# An antibody interface on a helix-turn-helix regulator

A glutamate stands out on this site, projecting from a helix just past a short glycine-containing loop and offering a charged tip beside a patch of leucines. It belongs to the target, a helix-turn-helix transcriptional regulator from Enterococcus cecorum. The binder is an antibody Fv. Every structure and outcome here is computed, so even plausible effects on binding remain predictions.

Target sequence: MNGYQKLKELRESKGLSIEEMAKLLGRTPKTYKRIEDGITLITGYNFLKRIKENFPDFDMNELYKS

Starting Fv: VH: QVQLVQSGAEVKKPGSSVKVSCRASGGTSDVYVVSWVRQAPGQGLEWMGGIRPTYGLTHYAQKFQGRVTITADASTSTAYMELSSLRSEDTAVYYCARTERFYYDGSSESGTGFEYWGQGTLVTVSS VL: AIRMTQSPSSVSASVGDRVTITCRASQSIKNRLAWYQQKPGKAPKLLIYSASSLESGVPSRFSGSGSGTDFTLTISSLQPEDFATYYCQQANYESSTFGPGTKVDIK

A model of the two together, with the target as the first chain:
């Protein structure tokens, strides 16, 4: 439904831990967890760029649906 | 039905390096981790580190940080462990192992263990 | 790193005996605990994952229990093929630790 749920679904579909996903996306595990839980907004050019780079088949438009 | 086949036994001199390979067959999933575990003669199992080959993400035991390098070549389904500055206490059987099953309890990492193991590679370090 | 201990370090037992092996973690690992069997000259074999889940192909006489810091492997009726060394593992693949092992020998 919302972007943070889609991000969590992506991570789980790749079998990645919070710590691994945070490392791939250039965040601390704590900050990444807050984003995935919907507490912190999905923002930042480098964060979005790293999603595209690491998951090229992921539809980035799913992050902005609500 | 994953099979892991490791490179053959090696005899090394102190101060040199060894690189052990681990080739997988029968596994086609891109969701897996390859781990390295060693066992000195008559001793227990010792985790060294591992790699998530799809992303090149590595994890190392503190004891081996700086001496071990774990790499992978996804095109050949092969992982590698290189141990440098060898000493006699590095004489051991080196195993690769593979995890393909993951779940996360709310806050953390998979606890499913190592499902598949290679046959082991004896590395003997002697002067 | 999380330290793992096992008790006993060895046990002598007869076919048909109930064997209980304990494993302790230095801090809570919830259910992230695996058990392995290893025979001389062979790679370890996964028996139990997630503390209590039986790996496919493993006989039902093997069972695991516990959570947090204290865990138990039970062999309900020891068979001749069960004489081996058993290891517990804190099974986080990002930072894992094995216990020191428990040798189960024929009496």

H: and L: mark heavy- and light-chain residues, and unprefixed residues belong to the target. Numbering is sequential along each chain and follows no antibody scheme. Each variant is built on, and compared with, the best design so far, called the template.

## The G15 loop and the E20 helix

The first variant combines H:R52Y and H:Y104G, and is far inferior by the score. In the template, H:R52 of CDR-H2 forms a salt bridge with E20, while H:Y104 of CDR-H3 lies against G15. Both touch L16 and hydrogen-bond to the G15 backbone. The variant has no reliable pose. Removing a positive charge and an aromatic ring together plausibly undoes the grip on this loop, though their shares cannot be separated.

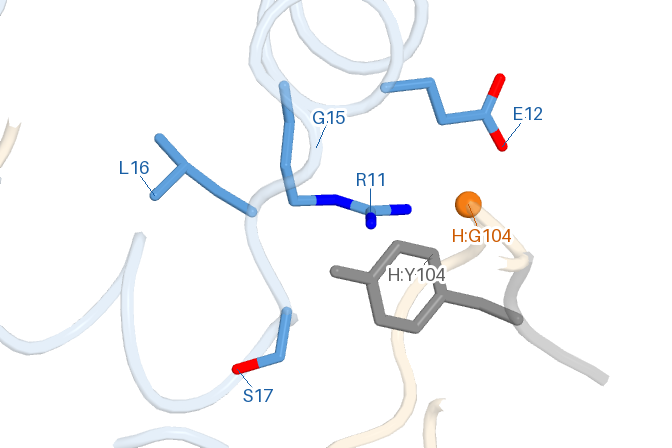
H:Y104G, overlaid on the template's pose near R11, E12, G15, L16 and S17, with the old side chain gray, the new one orange and target residues blue. In every panel, a dashed line is a polar contact in that particular model; the text follows the consensus of the predictions, so the two can differ.

H:L57Y also comes out far inferior. The CDR-H2 leucine rests against E20, K23 and L24, whereas with tyrosine the complex cannot be placed with confidence. A long, rigid ring may not fit where the branched side chain does.

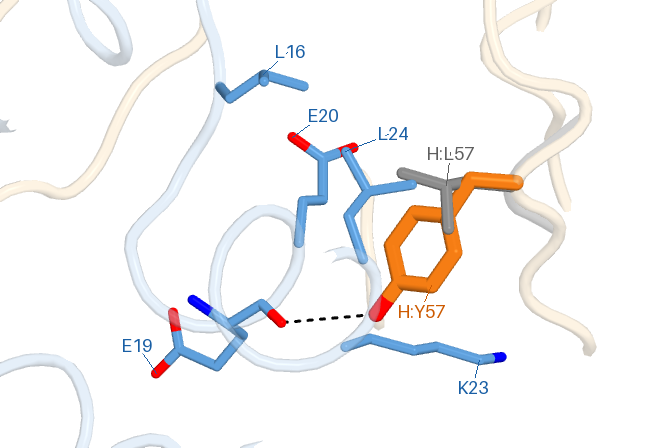
H:L57Y beside L16, E19, E20, K23 and L24.

Pairing H:R52P with L:E94D gives another far inferior variant. Proline cannot replace the arginine's salt bridge or hydrogen bond. In CDR-L3, L:E94 hydrogen-bonds to S17 despite lying near the like charges of E19 and E20, and aspartate keeps that charge with less reach. No dependable pose emerges, and either mutation could be responsible.

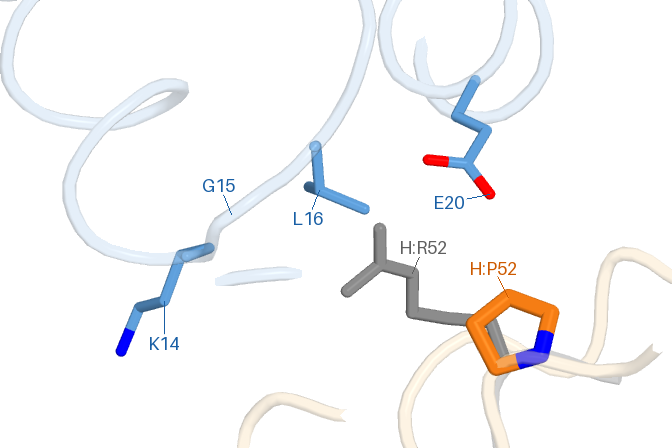
H:R52P, overlaid on the template's pose near K14, G15, L16 and E20.

## The hydrophobic patch

By the score, H:Y55F is inferior. The CDR-H2 tyrosine sits on a hydrophobic patch formed by L16, L24 and F55. Phenylalanine keeps those contacts and also touches K14, so the contacts do not explain the cost of removing the hydroxyl.

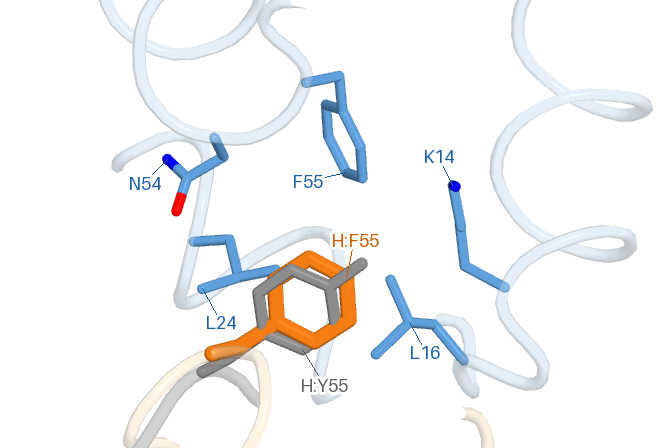
H:Y55F among K14, L16, L24, N54 and F55.

## CDR-H3 and CDR-H1

H:S108G is superior by the score and becomes the template. The CDR-H3 serine has no lasting contact with the target, but the glycine makes a backbone-to-backbone hydrogen bond with I18. Glycine permits backbone angles that other residues disfavor, which may let the loop approach closely enough to bond.

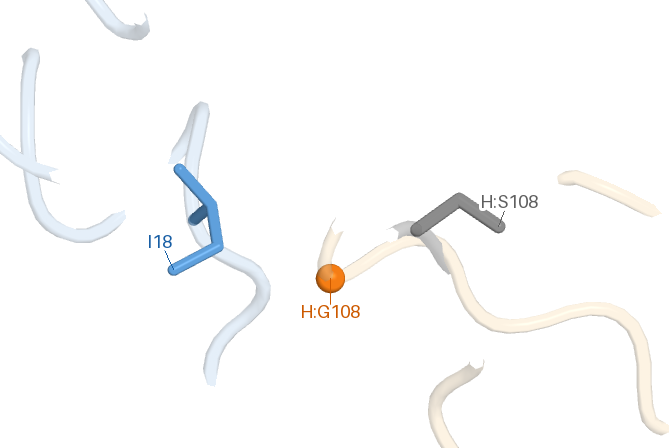
H:S108G next to I18.

Together, H:V31I and H:Y103T give a superior variant, and both are carried forward. In CDR-H1, isoleucine leans on K14 as valine does, perhaps covering more of the lysine's hydrocarbon stem. Position H:103 makes no persistent target contact as either residue. Neither mutation can be credited individually.

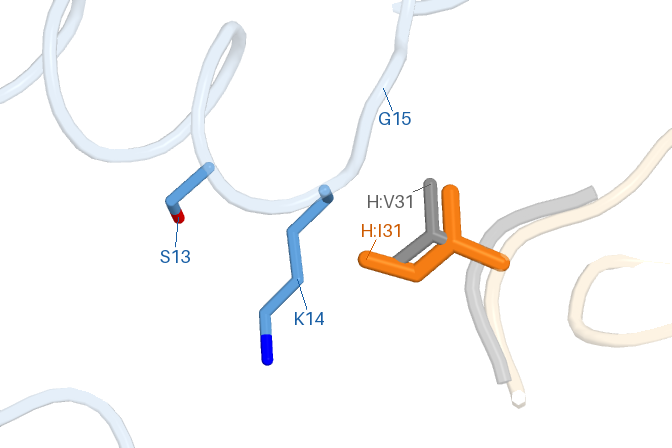
H:V31I near S13, K14 and G15.

H:Y104W is about level with the template and is not kept. The tyrosine now lies against E12, G15 and L16 and hydrogen-bonds to the backbone of the latter two. Tryptophan extends the packing to S17 and bonds to the E12 backbone instead, while L:Y93 loses its hydrogen bond and packing with E20. Gains and losses may cancel.

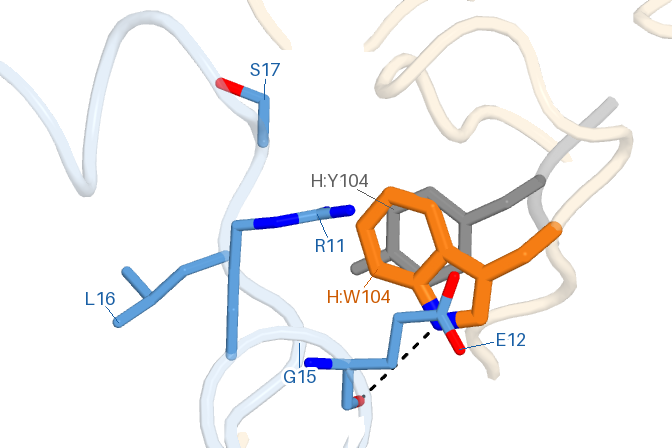
H:Y104W against R11, E12, G15, L16 and S17.

The score rates H:F102W with H:Y104S far inferior. Tryptophan at H:102 covers G15, as phenylalanine does, but serine at H:104 only grazes E12, giving up the tyrosine's packing and backbone bonds. Glycine leaves the target's backbone exposed to flat rings, so losing one is a likely cause, although the larger ring at H:102 may contribute.

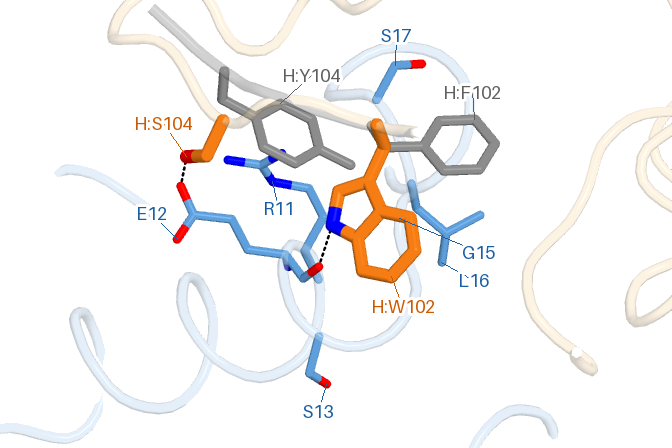
H:Y104S and H:F102W with R11, E12, S13, G15, L16 and S17.

## Aromatic contacts around L16

On the current template, H:Y55F is again inferior. The ring retains L16, L24 and F55 and adds K14, and H:R52 gains a hydrogen bond to the K14 backbone. More contacts need not mean stronger predicted binding. The hydroxyl may suit a partly solvent-exposed edge of the patch.

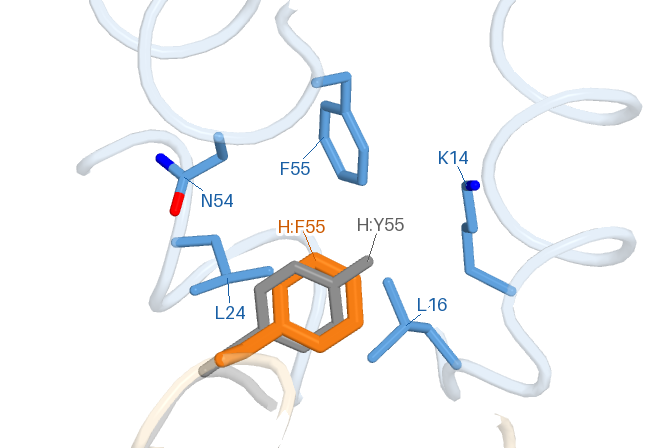
H:Y55F beside K14, L16, L24, N54 and F55.

Combining H:F102I and H:Y104W yields a far inferior variant. Isoleucine still touches G15, but the tryptophan reaches only E12 and G15, without the tyrosine's L16 contact or backbone bonds. Since H:Y104W alone is neutral on this template, the comparison points to H:F102I. The phenylalanine may help seat the neighboring ring.

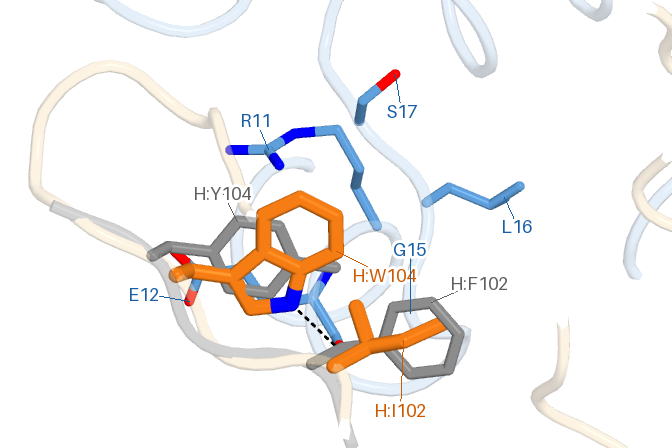
H:Y104W and H:F102I near R11, E12, G15, L16 and S17.

H:T99V with H:Y104W ranks as superior, and this pair enters the template. Neither threonine nor valine at H:99 holds a contact with the target. The tryptophan gives up the tyrosine's backbone bonds but spreads over E12, G15, L16 and S17, while L:Y93 keeps E20 and gains a hydrogen bond to the S17 backbone. Because tryptophan alone is neutral, valine appears to make the difference, perhaps by shaping the base of CDR-H3.

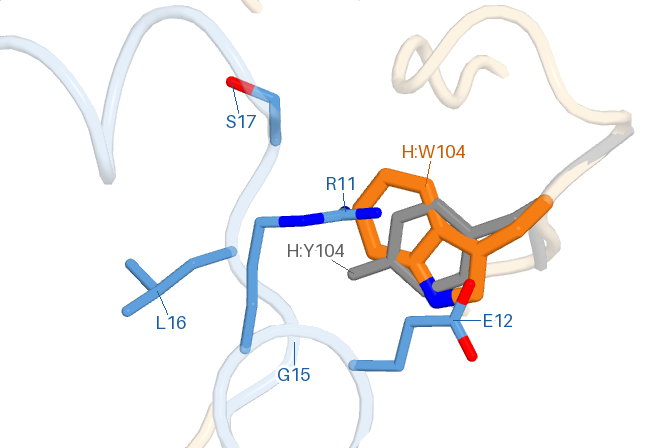
H:Y104W over R11, E12, G15, L16 and S17.

## The E19–E20 surface and its neighbors

The score is essentially unchanged by H:L57H with L:E94R, so the template stays. Histidine keeps E20 and L24, loses K23 and hydrogen-bonds to the E20 backbone. Arginine trades the S17 hydrogen bond and the nearby like charges for a salt bridge with E19 and packing on both glutamates. H:R52 no longer packs against E20. Better charge pairing may be offsetting poorer packing.

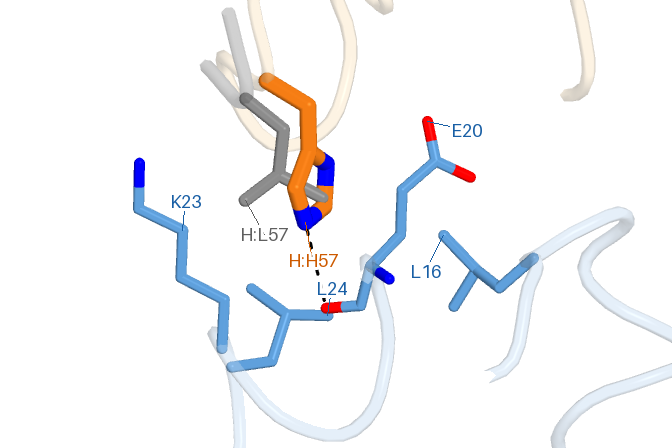
H:L57H beside L16, E20, K23 and L24.

H:L57F with L:E94D proves far inferior. Phenylalanine touches the same residues as leucine, while aspartate loses the S17 bond and remains near the negative E19. L:Y93 gains a bond to the G15 backbone, but H:R52 loses its packing with E20 and H:Y55 its contact with F55. The ring may displace its neighbors, though the shortened acid could also be at fault.

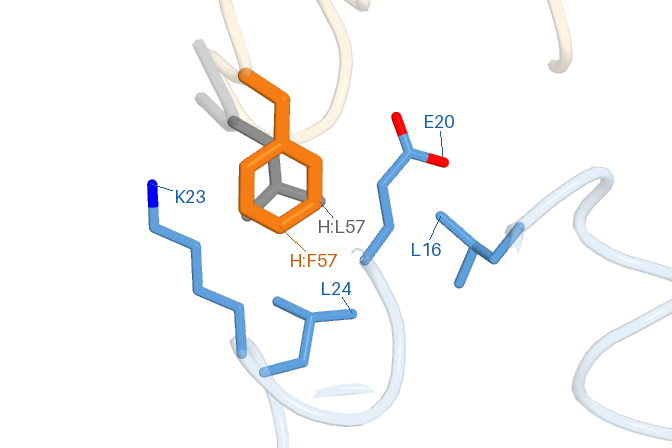
H:L57F among L16, E20, K23 and L24.

With H:L57G and L:Y93N, the variant is far inferior by the score. Neither new residue maintains a target contact. The leucine's packing disappears, along with the tyrosine's packing on E20 and its hydrogen bonds to E20 and the S17 backbone. A new contact between H:Y55 and K14 seems little compensation for uncovering E20 from both chains.

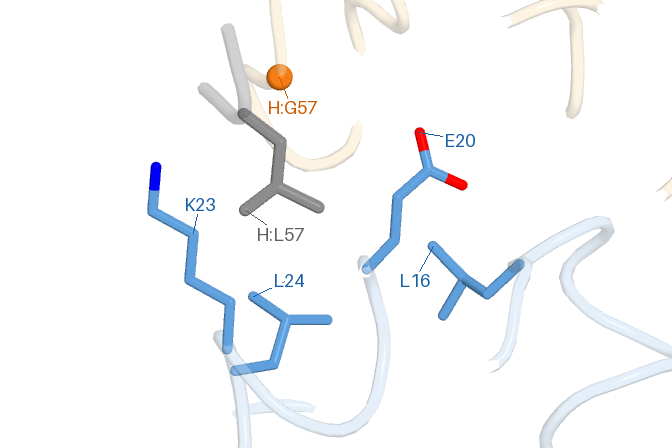
H:L57G near L16, E20, K23 and L24.

H:Y55F together with the reversion H:W104Y is inferior. Phenylalanine again adds K14 to the patch contacts. Tyrosine at H:104 restores the backbone bonds to G15 and L16 but leaves S17. Elsewhere, L:Y93 loses its S17 bond and the H:G106 backbone gains one to K33. H:Y55F carries a similar penalty alone, so the effect of the reversion is unclear.

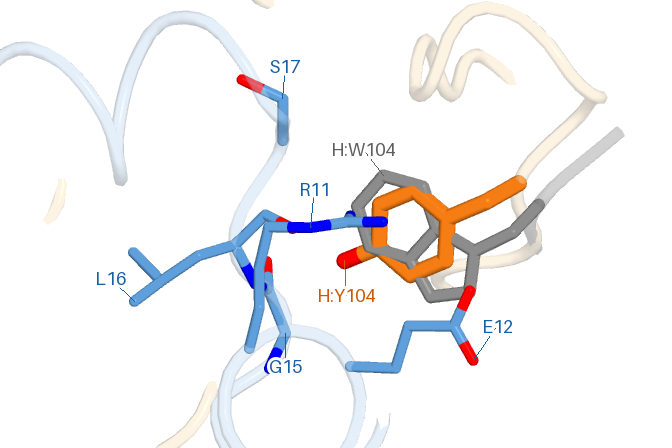
H:W104Y against R11, E12, G15, L16 and S17.

For H:L57N with L:E94K, the result is far inferior. Asparagine touches only E20, abandoning K23 and L24, and H:R52 loses its packing with E20. Lysine gives up the S17 hydrogen bond but lies against S17 and E20 and forms a salt bridge with E19. That bridge probably cannot repay the lost hydrophobic contact, although neither mutation is tested alone.

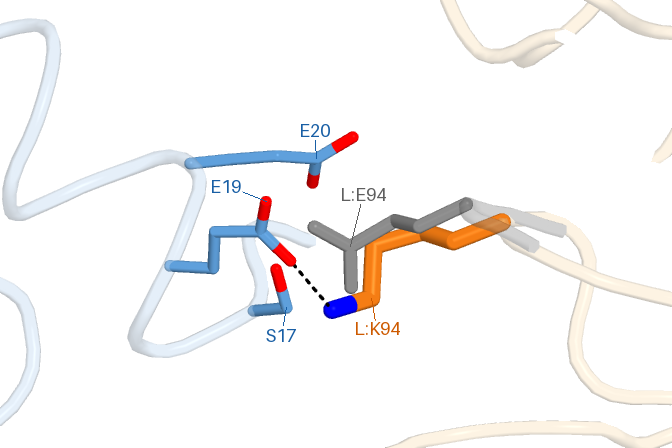
L:E94K beside S17, E19 and E20.

## The complete interface

The best design carries H:V31I, H:T99V, H:Y103T, H:Y104W and H:S108G. It is far superior to the start by the score, and its interface is predicted with confidence.

Final Fv: VH: QVQLVQSGAEVKKPGSSVKVSCRASGGTSDIYVVSWVRQAPGQGLEWMGGIRPTYGLTHYAQKFQGRVTITADASTSTAYMELSSLRSEDTAVYYCARVERFTWDGSGESGTGFEYWGQGTLVTVSS VL: AIRMTQSPSSVSASVGDRVTITCRASQSIKNRLAWYQQKPGKAPKLLIYSASSLESGVPSRFSGSGSGTDFTLTISSLQPEDFATYYCQQANYESSTFGPGTKVDIK

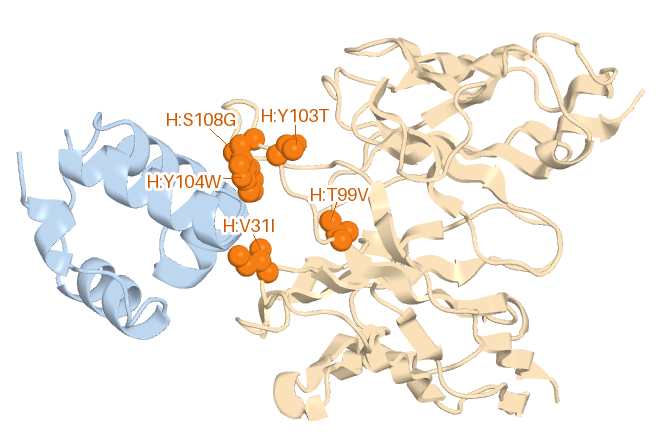
The whole final complex, with the target pale blue, the binder pale orange and side chains that differ from the start as orange spheres.

The predictions favor surrounding E20 with a positive charge at H:R52, hydrogen-bonding rings at H:H59 and L:Y93, and a medium-sized hydrophobic side chain at H:L57. The neighboring patch prefers tyrosine to phenylalanine at H:55. Over the G15 loop, they favor phenylalanine at H:102 and a large aromatic at H:104, with tryptophan doing well when accompanied by H:V99. Glycine at H:108 allows a backbone bond to I18, and H:I31, gained together with H:T103, covers K14.

They argue against replacing H:R52, shrinking H:104 or L:Y93, or putting isoleucine at H:102, though these changes come only in pairs. At H:57, tyrosine is disfavored outright, and phenylalanine, glycine and asparagine appear only in far inferior variants. Aspartate at L:94 also looks unpromising, while a positive charge there can pair with E19 but shows no net predicted gain in the combinations tried.